# An antibody Fv against an ArsR family regulator

The target was a DNA-binding transcriptional regulator of the ArsR family.

Target sequence: MLNDEPTAADEVFHALADANRRAIIERLTRGPATVSELARFLGVTVAATVQHLQVLQASELVRSEKAGRVRTCRLDPSGLRRAEEWLRHRRTTWERRLDRLGDVLGESPPEHASTQTKTTDGTPEETGS

Starting antibody: VH: QVQLQESGPGLVKPSETLSLTCTVSGFPVGDANWHWVRQAPGKGLEWLGVIDLDGDTPYNTPFTSRLTISVDTSKNQFSLKLSSVTAADTAVYYCARFGGIVLVHWGQGTLVTVSS VL: EIVLTQSPDFQSVTPKEKVTITCRASQSVANFLHWYQQKPDQSPKLLIKHASTLESGIPSRFSGSGSGTDFTLTINSLEAEDAATYYCQQTLDEPLTFGQGTKLEIK

This is the structural model for those sequences.
Amino acid sequence: MLNDEPTAADEVFHALADANRRAIIERLTRGPATVSELARFLGVTVAATVQHLQVLQASELVRSEKAGRVRTCRLDPSGLRRAEEWLRHRRTTWERRLDRLGDVLGESPPEHASTQTKTTDGTPEETGS
Amino acid sequence: QVQLQESGPGLVKPSETLSLTCTVSGFPVGDANWHWVRQAPGKGLEWLGVIDLDGDTPYNTPFTSRLTISVDTSKNQFSLKLSSVTAADTAVYYCARFGGIVLVHWGQGTLVTVSS
Amino acid sequence: EIVLTQSPDFQSVTPKEKVTITCRASQSVANFLHWYQQKPDQSPKLLIKHASTLESGIPSRFSGSGSGTDFTLTINSLEAEDAATYYCQQTLDEPLTFGQGTKLEIK
Repeated sequence: MLNDEPTAADEVFHALADANRRAIIERLTRGPATVSELARFLGVTVAATVQHLQVLQASELVRSEKAGRVRTCRLDPSGLRRAEEWLRHRRTTWERRLDRLGDVLGESPPEHASTQTKTTDGTPEETGS
Repeated sequence: QVQLQESGPGLVKPSETLSLTCTVSGFPVGDANWHWVRQAPGKGLEWLGVIDLDGDTPYNTPFTSRLTISVDTSKNQFSLKLSSVTAADTAVYYCARFGGIVLVHWGQGTLVTVSS
Repeated sequence: EIVLTQSPDFQSVTPKEKVTITCRASQSVANFLHWYQQKPDQSPKLLIKHASTLESGIPSRFSGSGSGTDFTLTINSLEAEDAATYYCQQTLDEPLTFGQGTKLEIK
């Protein structure tokens, strides 16, 4: 599980590590754009833009479709959702450890919370410090 | 250091074609997008259009039938032609480099008066 | 087309005072909003890029803030040389558009 999830998230984070690719994402939040429009927006050639789009498509951050001679790009929420879920999982795990540390400090010293993601269906994971 | 300088006739008769050239120094004209912007006396700034690295020329909607932007790489220049001009086309015309994450440079501007 | 609306259109101000100019976009422009200063008979001069990044050589009394649709240019402790017209510009989507301008004068 961890090996698969970090690998998928690593692709998204790698894709977003470049300023041009982040700018493409920002532009596409407004709506779809052609490859030529993105190239002008970035100030680079269509060829360079296609290289950026290939990285974004491989990480499922962008999808494109061709209608006639025009290729239109739009956001694909799948890649961003995967990265968001990976971060949420790590934060939830960390928050659970902090909650259990708070329980230990309130009652006795030094146990750390086990790593779990849980619902609160009678589950004792919501702990104060 | 990138420098842009507009040149061309300051007076153009109605119905004729306004023709301007921007000379680019310190940067290859083929390696950026180049814009034209104008400003009527006492008015705000109006984007006219751009020529991109691939030679495509999107124009602002009111100008699509009258505007031509072109590049001459041998002279390191880009140009504007605006056909069928009227007094409403009287303005200071600027060439410029700007956009997304690229650096911003403006020419000095040149006044073009459309008058009989 | 993304319309940029500045406020106010005109302001007469006293030196050393704080000045705030706003720019509202009709649609989100993320942080692709830039501020220019234009003095009479001069080309526009870039002050702030990407909403909040001060351009090299611009005095630190200028600052920008905002994202999305609402943006502010602030001049802390106005100087006499700051009398000018100020424009916002968006570069997110074509056609590129400018606000209508805000003219600042010194009392």

Every structure and binding outcome here was predicted by computer, and none was measured.

## Around the target's Arg40 and Phe41

We began with valine in place of H:Gly99 and tryptophan in place of L:Glu94, and the predicted change in binding was a large decrease. (H: and L: mark the antibody's heavy and light chains, each numbered sequentially; target residues have no prefix.) In the template, our best design so far, H:Gly99 only grazed Phe41, while L:Glu94 lay against Arg40 and formed a salt bridge with it. The mutant could not be placed reliably on the target.

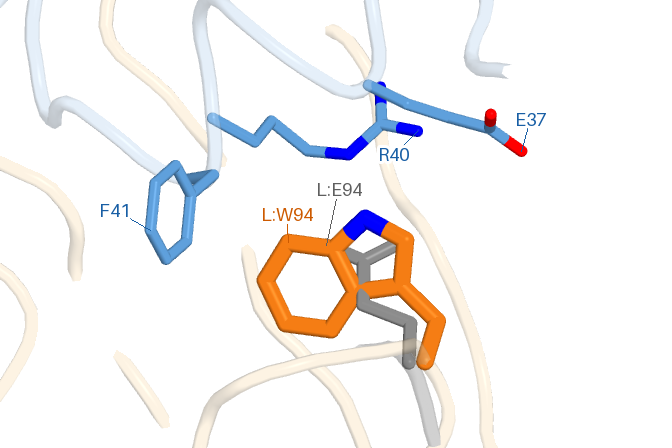
Tryptophan (orange) in place of L:Glu94 (gray), laid onto the template's pose, with the target's Glu37, Arg40 and Phe41 in blue. These views use one predicted model apiece and draw its polar contacts as dashes; the description keeps to bonds found in a majority of the models.

A mutant with asparagine in place of L:Ala30, again with tryptophan in place of L:Glu94, was expected to bind far less tightly than the template. L:Ala30 had rested on Glu26, and no dependable pose emerged to show new contacts. Suspicion fell on the shared tryptophan, which removed a negative charge beside Arg40, although neither mutant isolated it.

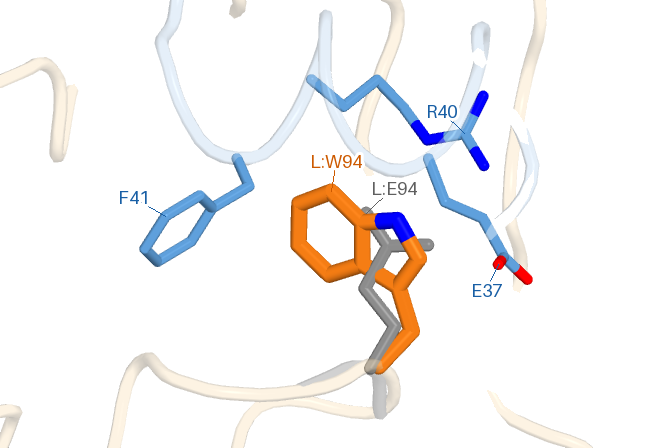
Tryptophan in place of L:Glu94, overlaid on the template's pose near Glu37, Arg40 and Phe41.

As for tyrosine in place of H:Pro58 with leucine in place of L:Thr91, modelled binding suffered badly. The proline had leaned on Arg40, and the threonine had brushed Phe41. Larger side chains may have crowded this helix, but without a trustworthy pose that remained a guess.

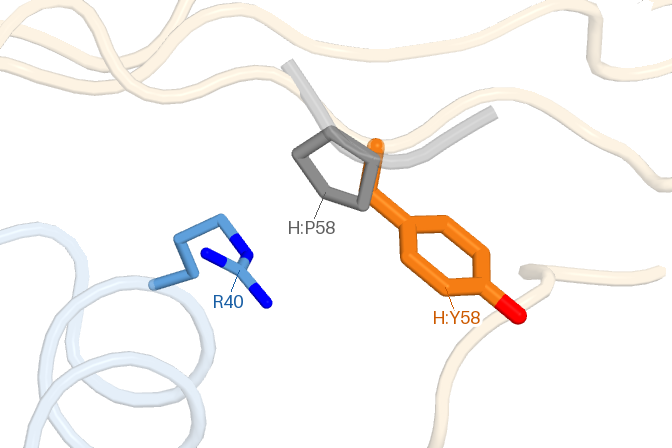
Tyrosine in place of H:Pro58, shown with Arg40.

## The light chain and the helix bearing Glu26

Swapped into the template, tryptophan in place of L:Leu92 impaired predicted binding. Leucine had nestled against Arg27, Arg30 and Phe41. Tryptophan kept those contacts, reached Glu26 and made a backbone hydrogen bond to Arg30. So where was the cost? Probably next door: L:Gln27 lost its hydrogen bond to Arg30, and L:Asp93 its salt bridge with Arg27.

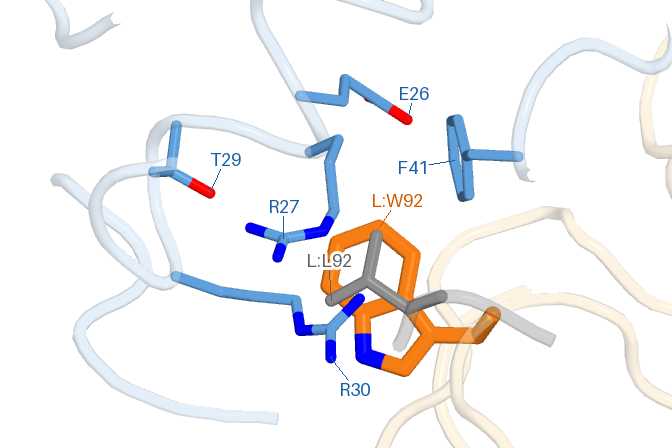
Tryptophan in place of L:Leu92, among Glu26, Arg27, Thr29, Arg30 and Phe41.

For glutamine in place of H:Asn33 with tryptophan in place of L:Phe32, the computed change in binding was an increase, and this mutant became the template. The longer glutamine kept the hydrogen bond to the Arg40 backbone and also packed against that residue. Tryptophan still covered Ala23 and Phe41, but it hydrogen-bonded to Glu26, which phenylalanine, lacking a ring NH, had merely lain against. Either swap could have supplied the gain.

Elsewhere, H:Asp54 picked up Thr45 and H:Phe98 picked up Gly43, while H:Ile101 left Asn20 and L:Glu94 came near the like-charged Glu37.

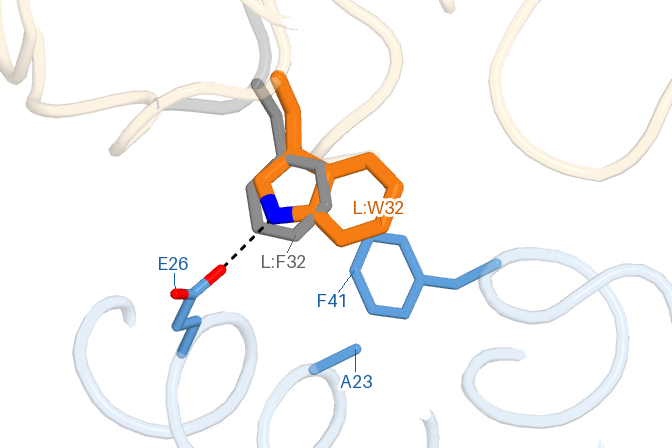
Tryptophan in place of L:Phe32, with Ala23, Glu26 and Phe41.

## The arginines and the stretch from Gly43 to Val46

The mutant with asparagine in place of H:Asp54 and tyrosine in place of L:Asp93 was predicted to bind far less tightly than the new template. H:Asp54 had touched Thr45 and Val46 and hydrogen-bonded to the Val46 backbone, while L:Asp93 had formed salt bridges with Arg27 and Arg30. With both charges gone, no convincing pose appeared.

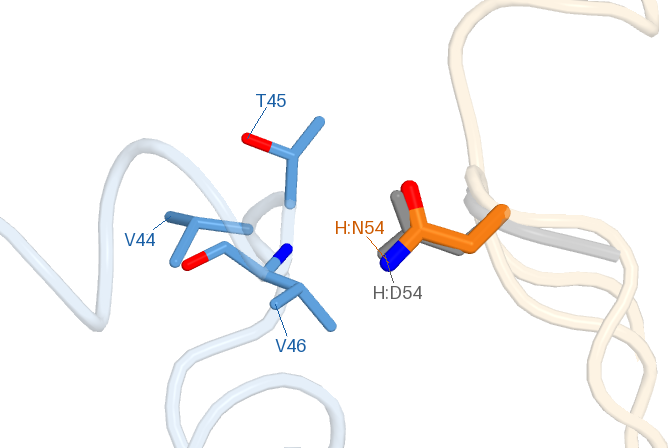
Asparagine in place of H:Asp54, laid onto the template's pose beside Val44, Thr45 and Val46.

When it came to tyrosine in place of L:Glu94, modelled binding suffered severely, and the pose was uncertain. This time the position was changed alone. The salt bridge with Arg40 apparently outweighed any repulsion from Glu37, a reading that also fitted the earlier tryptophan mutants here.

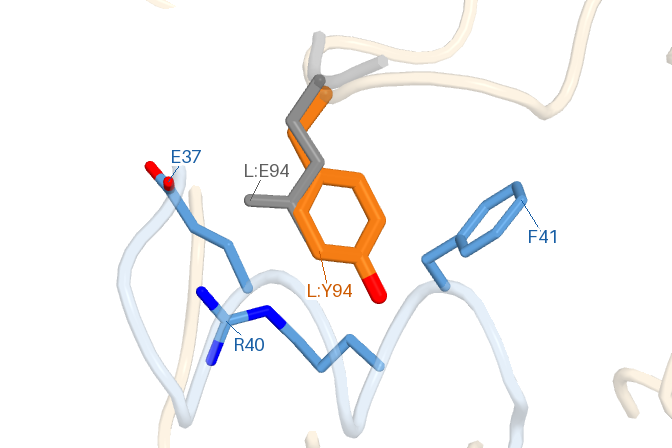
Tyrosine in place of L:Glu94, overlaid on the template's pose with Glu37, Arg40 and Phe41.

Introduced into the template, aspartate in place of H:Val50 greatly impaired predicted binding and left no reliable pose. Valine had only skimmed Arg40, so the contacts did not explain this. An acid near an arginine might sound attractive, but perhaps the site was too enclosed for a charge.

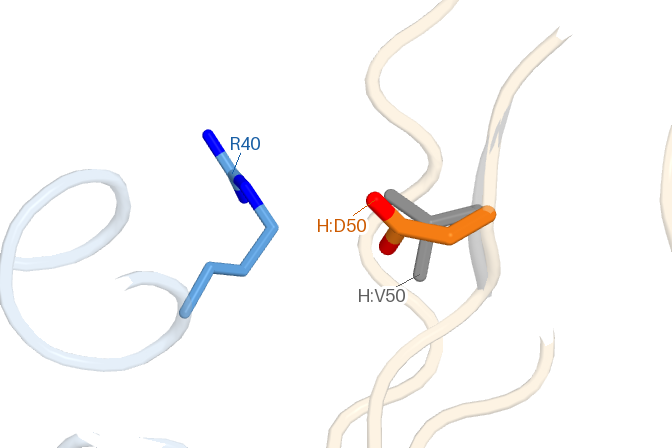
Aspartate in place of H:Val50, laid onto the template's pose near Arg40.

For glutamate in place of H:Asp54, the computed change in binding was essentially none, and the template kept its aspartate. Glutamate held on to Val46 and the hydrogen bond to its backbone but gave up Thr45, while L:Gln27 gained packing against Arg30. Either length of acid seemed able to serve that backbone.

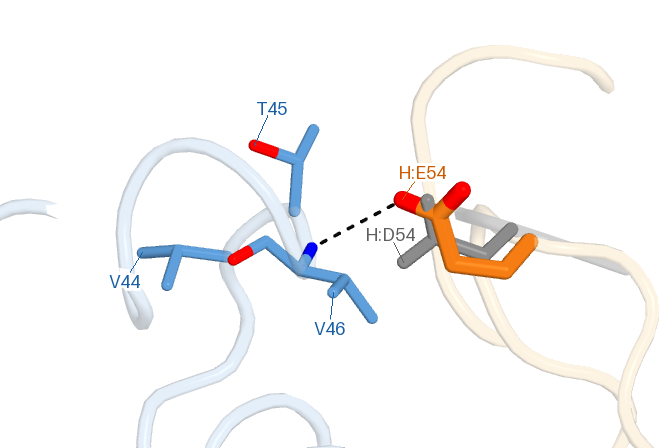
Glutamate in place of H:Asp54, with Val44, Thr45 and Val46.

Taken alone, asparagine in place of L:Asp93 was expected to make the antibody bind far less tightly. The mutant had no dependable pose. Asparagine is nearly the shape of aspartate but neutral, so the likely loss was the charge pairing with Arg27 and Arg30. That could also account for the earlier mutant with tyrosine here.

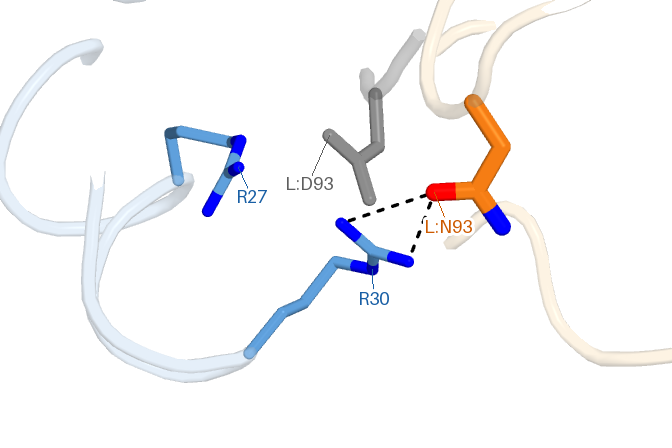
Asparagine in place of L:Asp93, with Arg27 and Arg30.

With isoleucine in place of H:Leu53 and asparagine in place of H:Asp54, predicted binding suffered. Leucine had lain along Val44 and Thr45, whereas isoleucine, which branches closer to the backbone, just grazed Gly43. Asparagine still touched Val46 but lacked the hydrogen bond, and H:Phe98 lost Gly43. The hold on this loop seemed looser, and either swap could have been responsible.

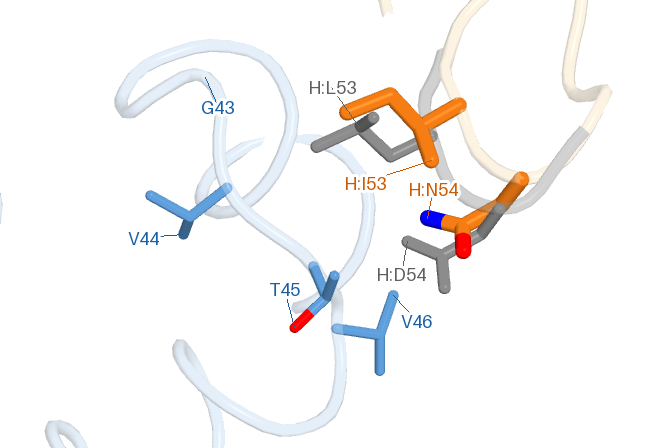
Isoleucine in place of H:Leu53 and asparagine in place of H:Asp54, with Gly43, Val44, Thr45 and Val46.

Put into the template, isoleucine in place of H:Leu53 and leucine in place of H:Pro58 sharply impaired modelled binding. The old residues had met Val44, Thr45 and Arg40, and the new ones could not be placed with any certainty. Both mutants lacking this proline had fared poorly, hinting that its compact, rigid ring mattered, though it was never changed alone.

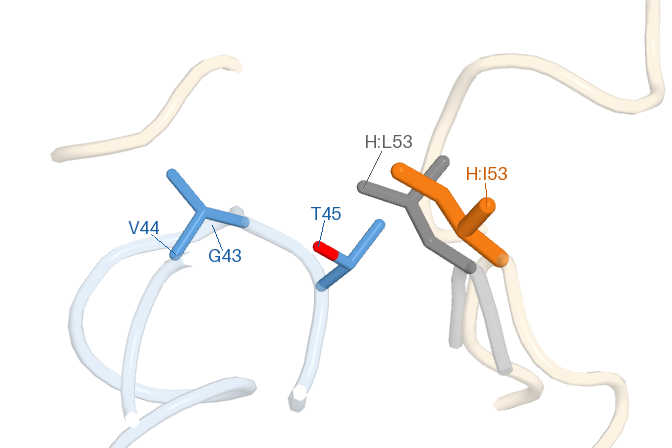
Isoleucine in place of H:Leu53, laid onto the template's pose by Gly43, Val44 and Thr45.

## Both chains around Phe41 and its neighbors

For isoleucine in place of L:Trp32 with tyrosine in place of L:Leu92, the predicted change in binding was a large decrease. Isoleucine kept Phe41 but lost Ala23 and the hydrogen bond to Glu26. Tyrosine stayed against Arg27 and Arg30 and bonded to the Glu26 backbone, but it lacked leucine's contact with Phe41 and the backbone hydrogen bond that leucine by then made to Arg27. The pose shifted, costing H:Gln33 its packing against Arg40 and L:Gln27 its bond to Arg30.

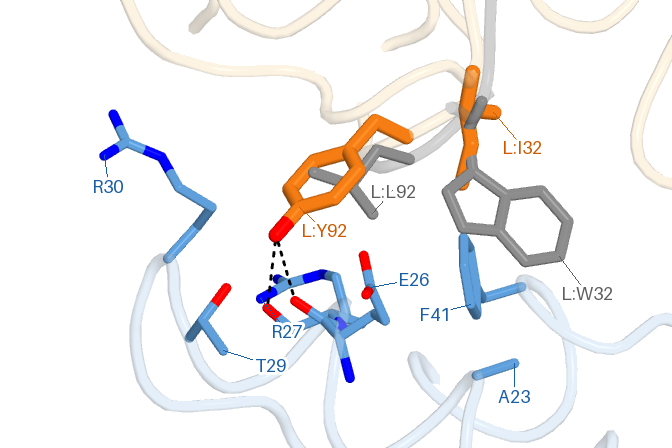
Isoleucine in place of L:Trp32 and tyrosine in place of L:Leu92, with Ala23, Glu26, Arg27, Thr29, Arg30 and Phe41.

The mutant with asparagine in place of H:Asp56 and leucine in place of H:Ile101 was expected to bind more tightly, and both swaps entered the template. H:Asn56 only brushed Ser36 and Arg40, as the aspartate had. H:Ile101 had lacked a steady partner, whereas leucine reached Leu42. That hydrophobic contact offered a plausible explanation, but the swaps were not tested separately.

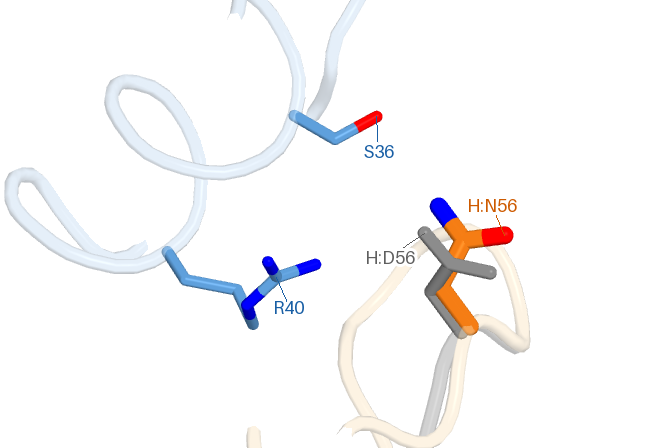
Asparagine in place of H:Asp56, with Ser36 and Arg40.

As for tyrosine in place of H:Phe98, computed binding improved, and the swap was carried forward. Phenylalanine had rested on Gly43. Tyrosine kept that contact, packed against Phe41 and hydrogen-bonded to its backbone, presumably through the added hydroxyl. H:Leu101 now reached Phe41 as well.

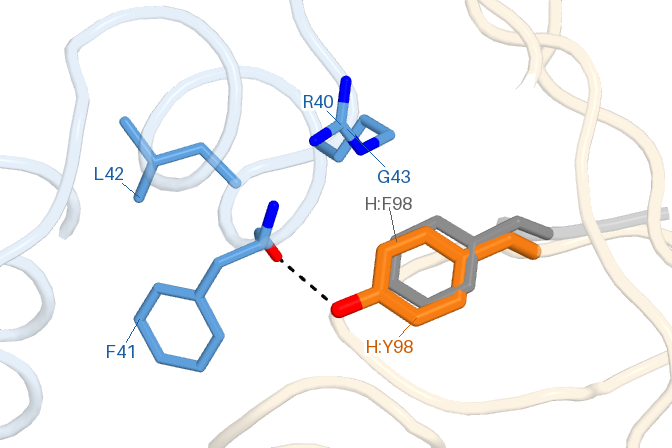
Tyrosine in place of H:Phe98, with Arg40, Phe41, Leu42 and Gly43.

Swapped into that template, aspartate in place of H:Asn56 and proline in place of H:Tyr98 greatly impaired predicted binding. The pose shifted, and although the aspartate gained a salt bridge with Arg40, proline made no steady contact where tyrosine had held Phe41 and Gly43. Packing was also lost between H:Gln33 and Arg40, H:Leu101 and Phe41, and L:Ala30 and Glu26. Earlier templates had tolerated H:Asp56, so proline was the likelier cause.

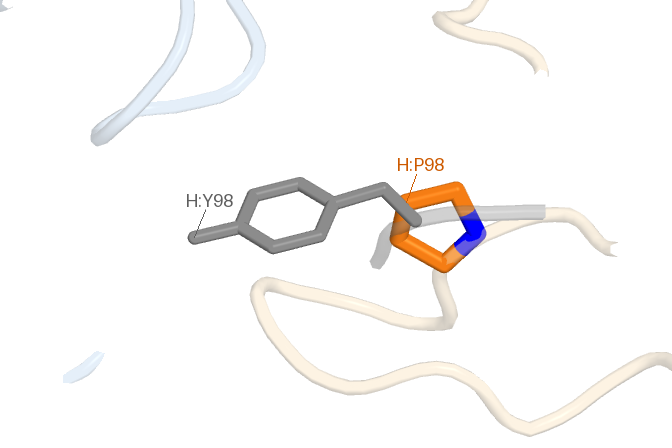
Proline in place of H:Tyr98, with the old binder laid onto the new pose and no target residue close enough to draw.

For arginine in place of H:Asp52 with tryptophan in place of H:Tyr98, the modelled change in binding was a large decrease, with no credible pose. H:Asp52 had formed a salt bridge with Arg40, which an arginine would probably repel. Tryptophan added bulk and lacked the hydroxyl suited to the Phe41 backbone. Either might have sufficed.

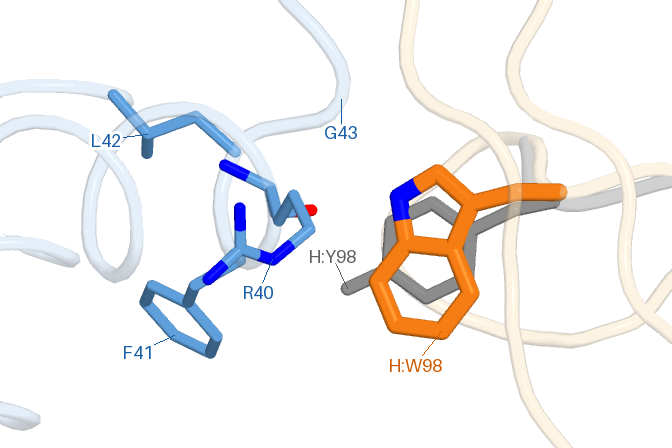
Tryptophan in place of H:Tyr98, laid onto the template's pose with Arg40, Phe41, Leu42 and Gly43.

## The whole interface

The best design overall carried H:Gln33, H:Asn56, H:Tyr98, H:Leu101 and L:Trp32. It had a confidently modelled interface and was predicted to bind far better than the starting antibody.

Final sequence: VH: QVQLQESGPGLVKPSETLSLTCTVSGFPVGDAQWHWVRQAPGKGLEWLGVIDLDGNTPYNTPFTSRLTISVDTSKNQFSLKLSSVTAADTAVYYCARYGGLVLVHWGQGTLVTVSS VL: EIVLTQSPDFQSVTPKEKVTITCRASQSVANWLHWYQQKPDQSPKLLIKHASTLESGIPSRFSGSGSGTDFTLTINSLEAEDAATYYCQQTLDEPLTFGQGTKLEIK

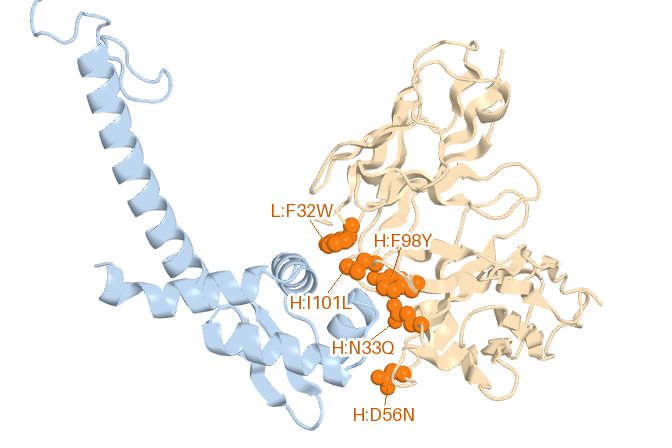
The final complex, with the target pale blue, the binder pale orange and side chains that differ from the start as orange spheres.

So what did this target want? The predictions favored acids facing its arginines: L:Asp93 for Arg27 and Arg30, and L:Glu94 and H:Asp52 for Arg40. Single swaps supported the light-chain acids, while the case for H:Asp52 rested on its contacts and a paired swap.

Around Phe41, they favored aromatic rings that could also donate a hydrogen bond: H:Tyr98 to the Phe41 backbone and, on paired evidence, L:Trp32 to Glu26. H:Leu101 and L:Leu92 completed that hydrophobic patch, and H:Gln33 and H:Pro58 lay against Arg40. From Val44 to Val46, the favored arrangement was H:Leu53 for packing beside H:Asp54 for the backbone hydrogen bond, with glutamate serving about as well.

The predictions argued against removing the acids paired with the arginines, putting aspartate in place of H:Val50, enlarging L:Leu92 to an aromatic and, less certainly, giving up the rings of H:Pro58, H:Tyr98 or L:Trp32. More than once, a mutant gained a new contact, lost established ones and ended up with weaker predicted binding.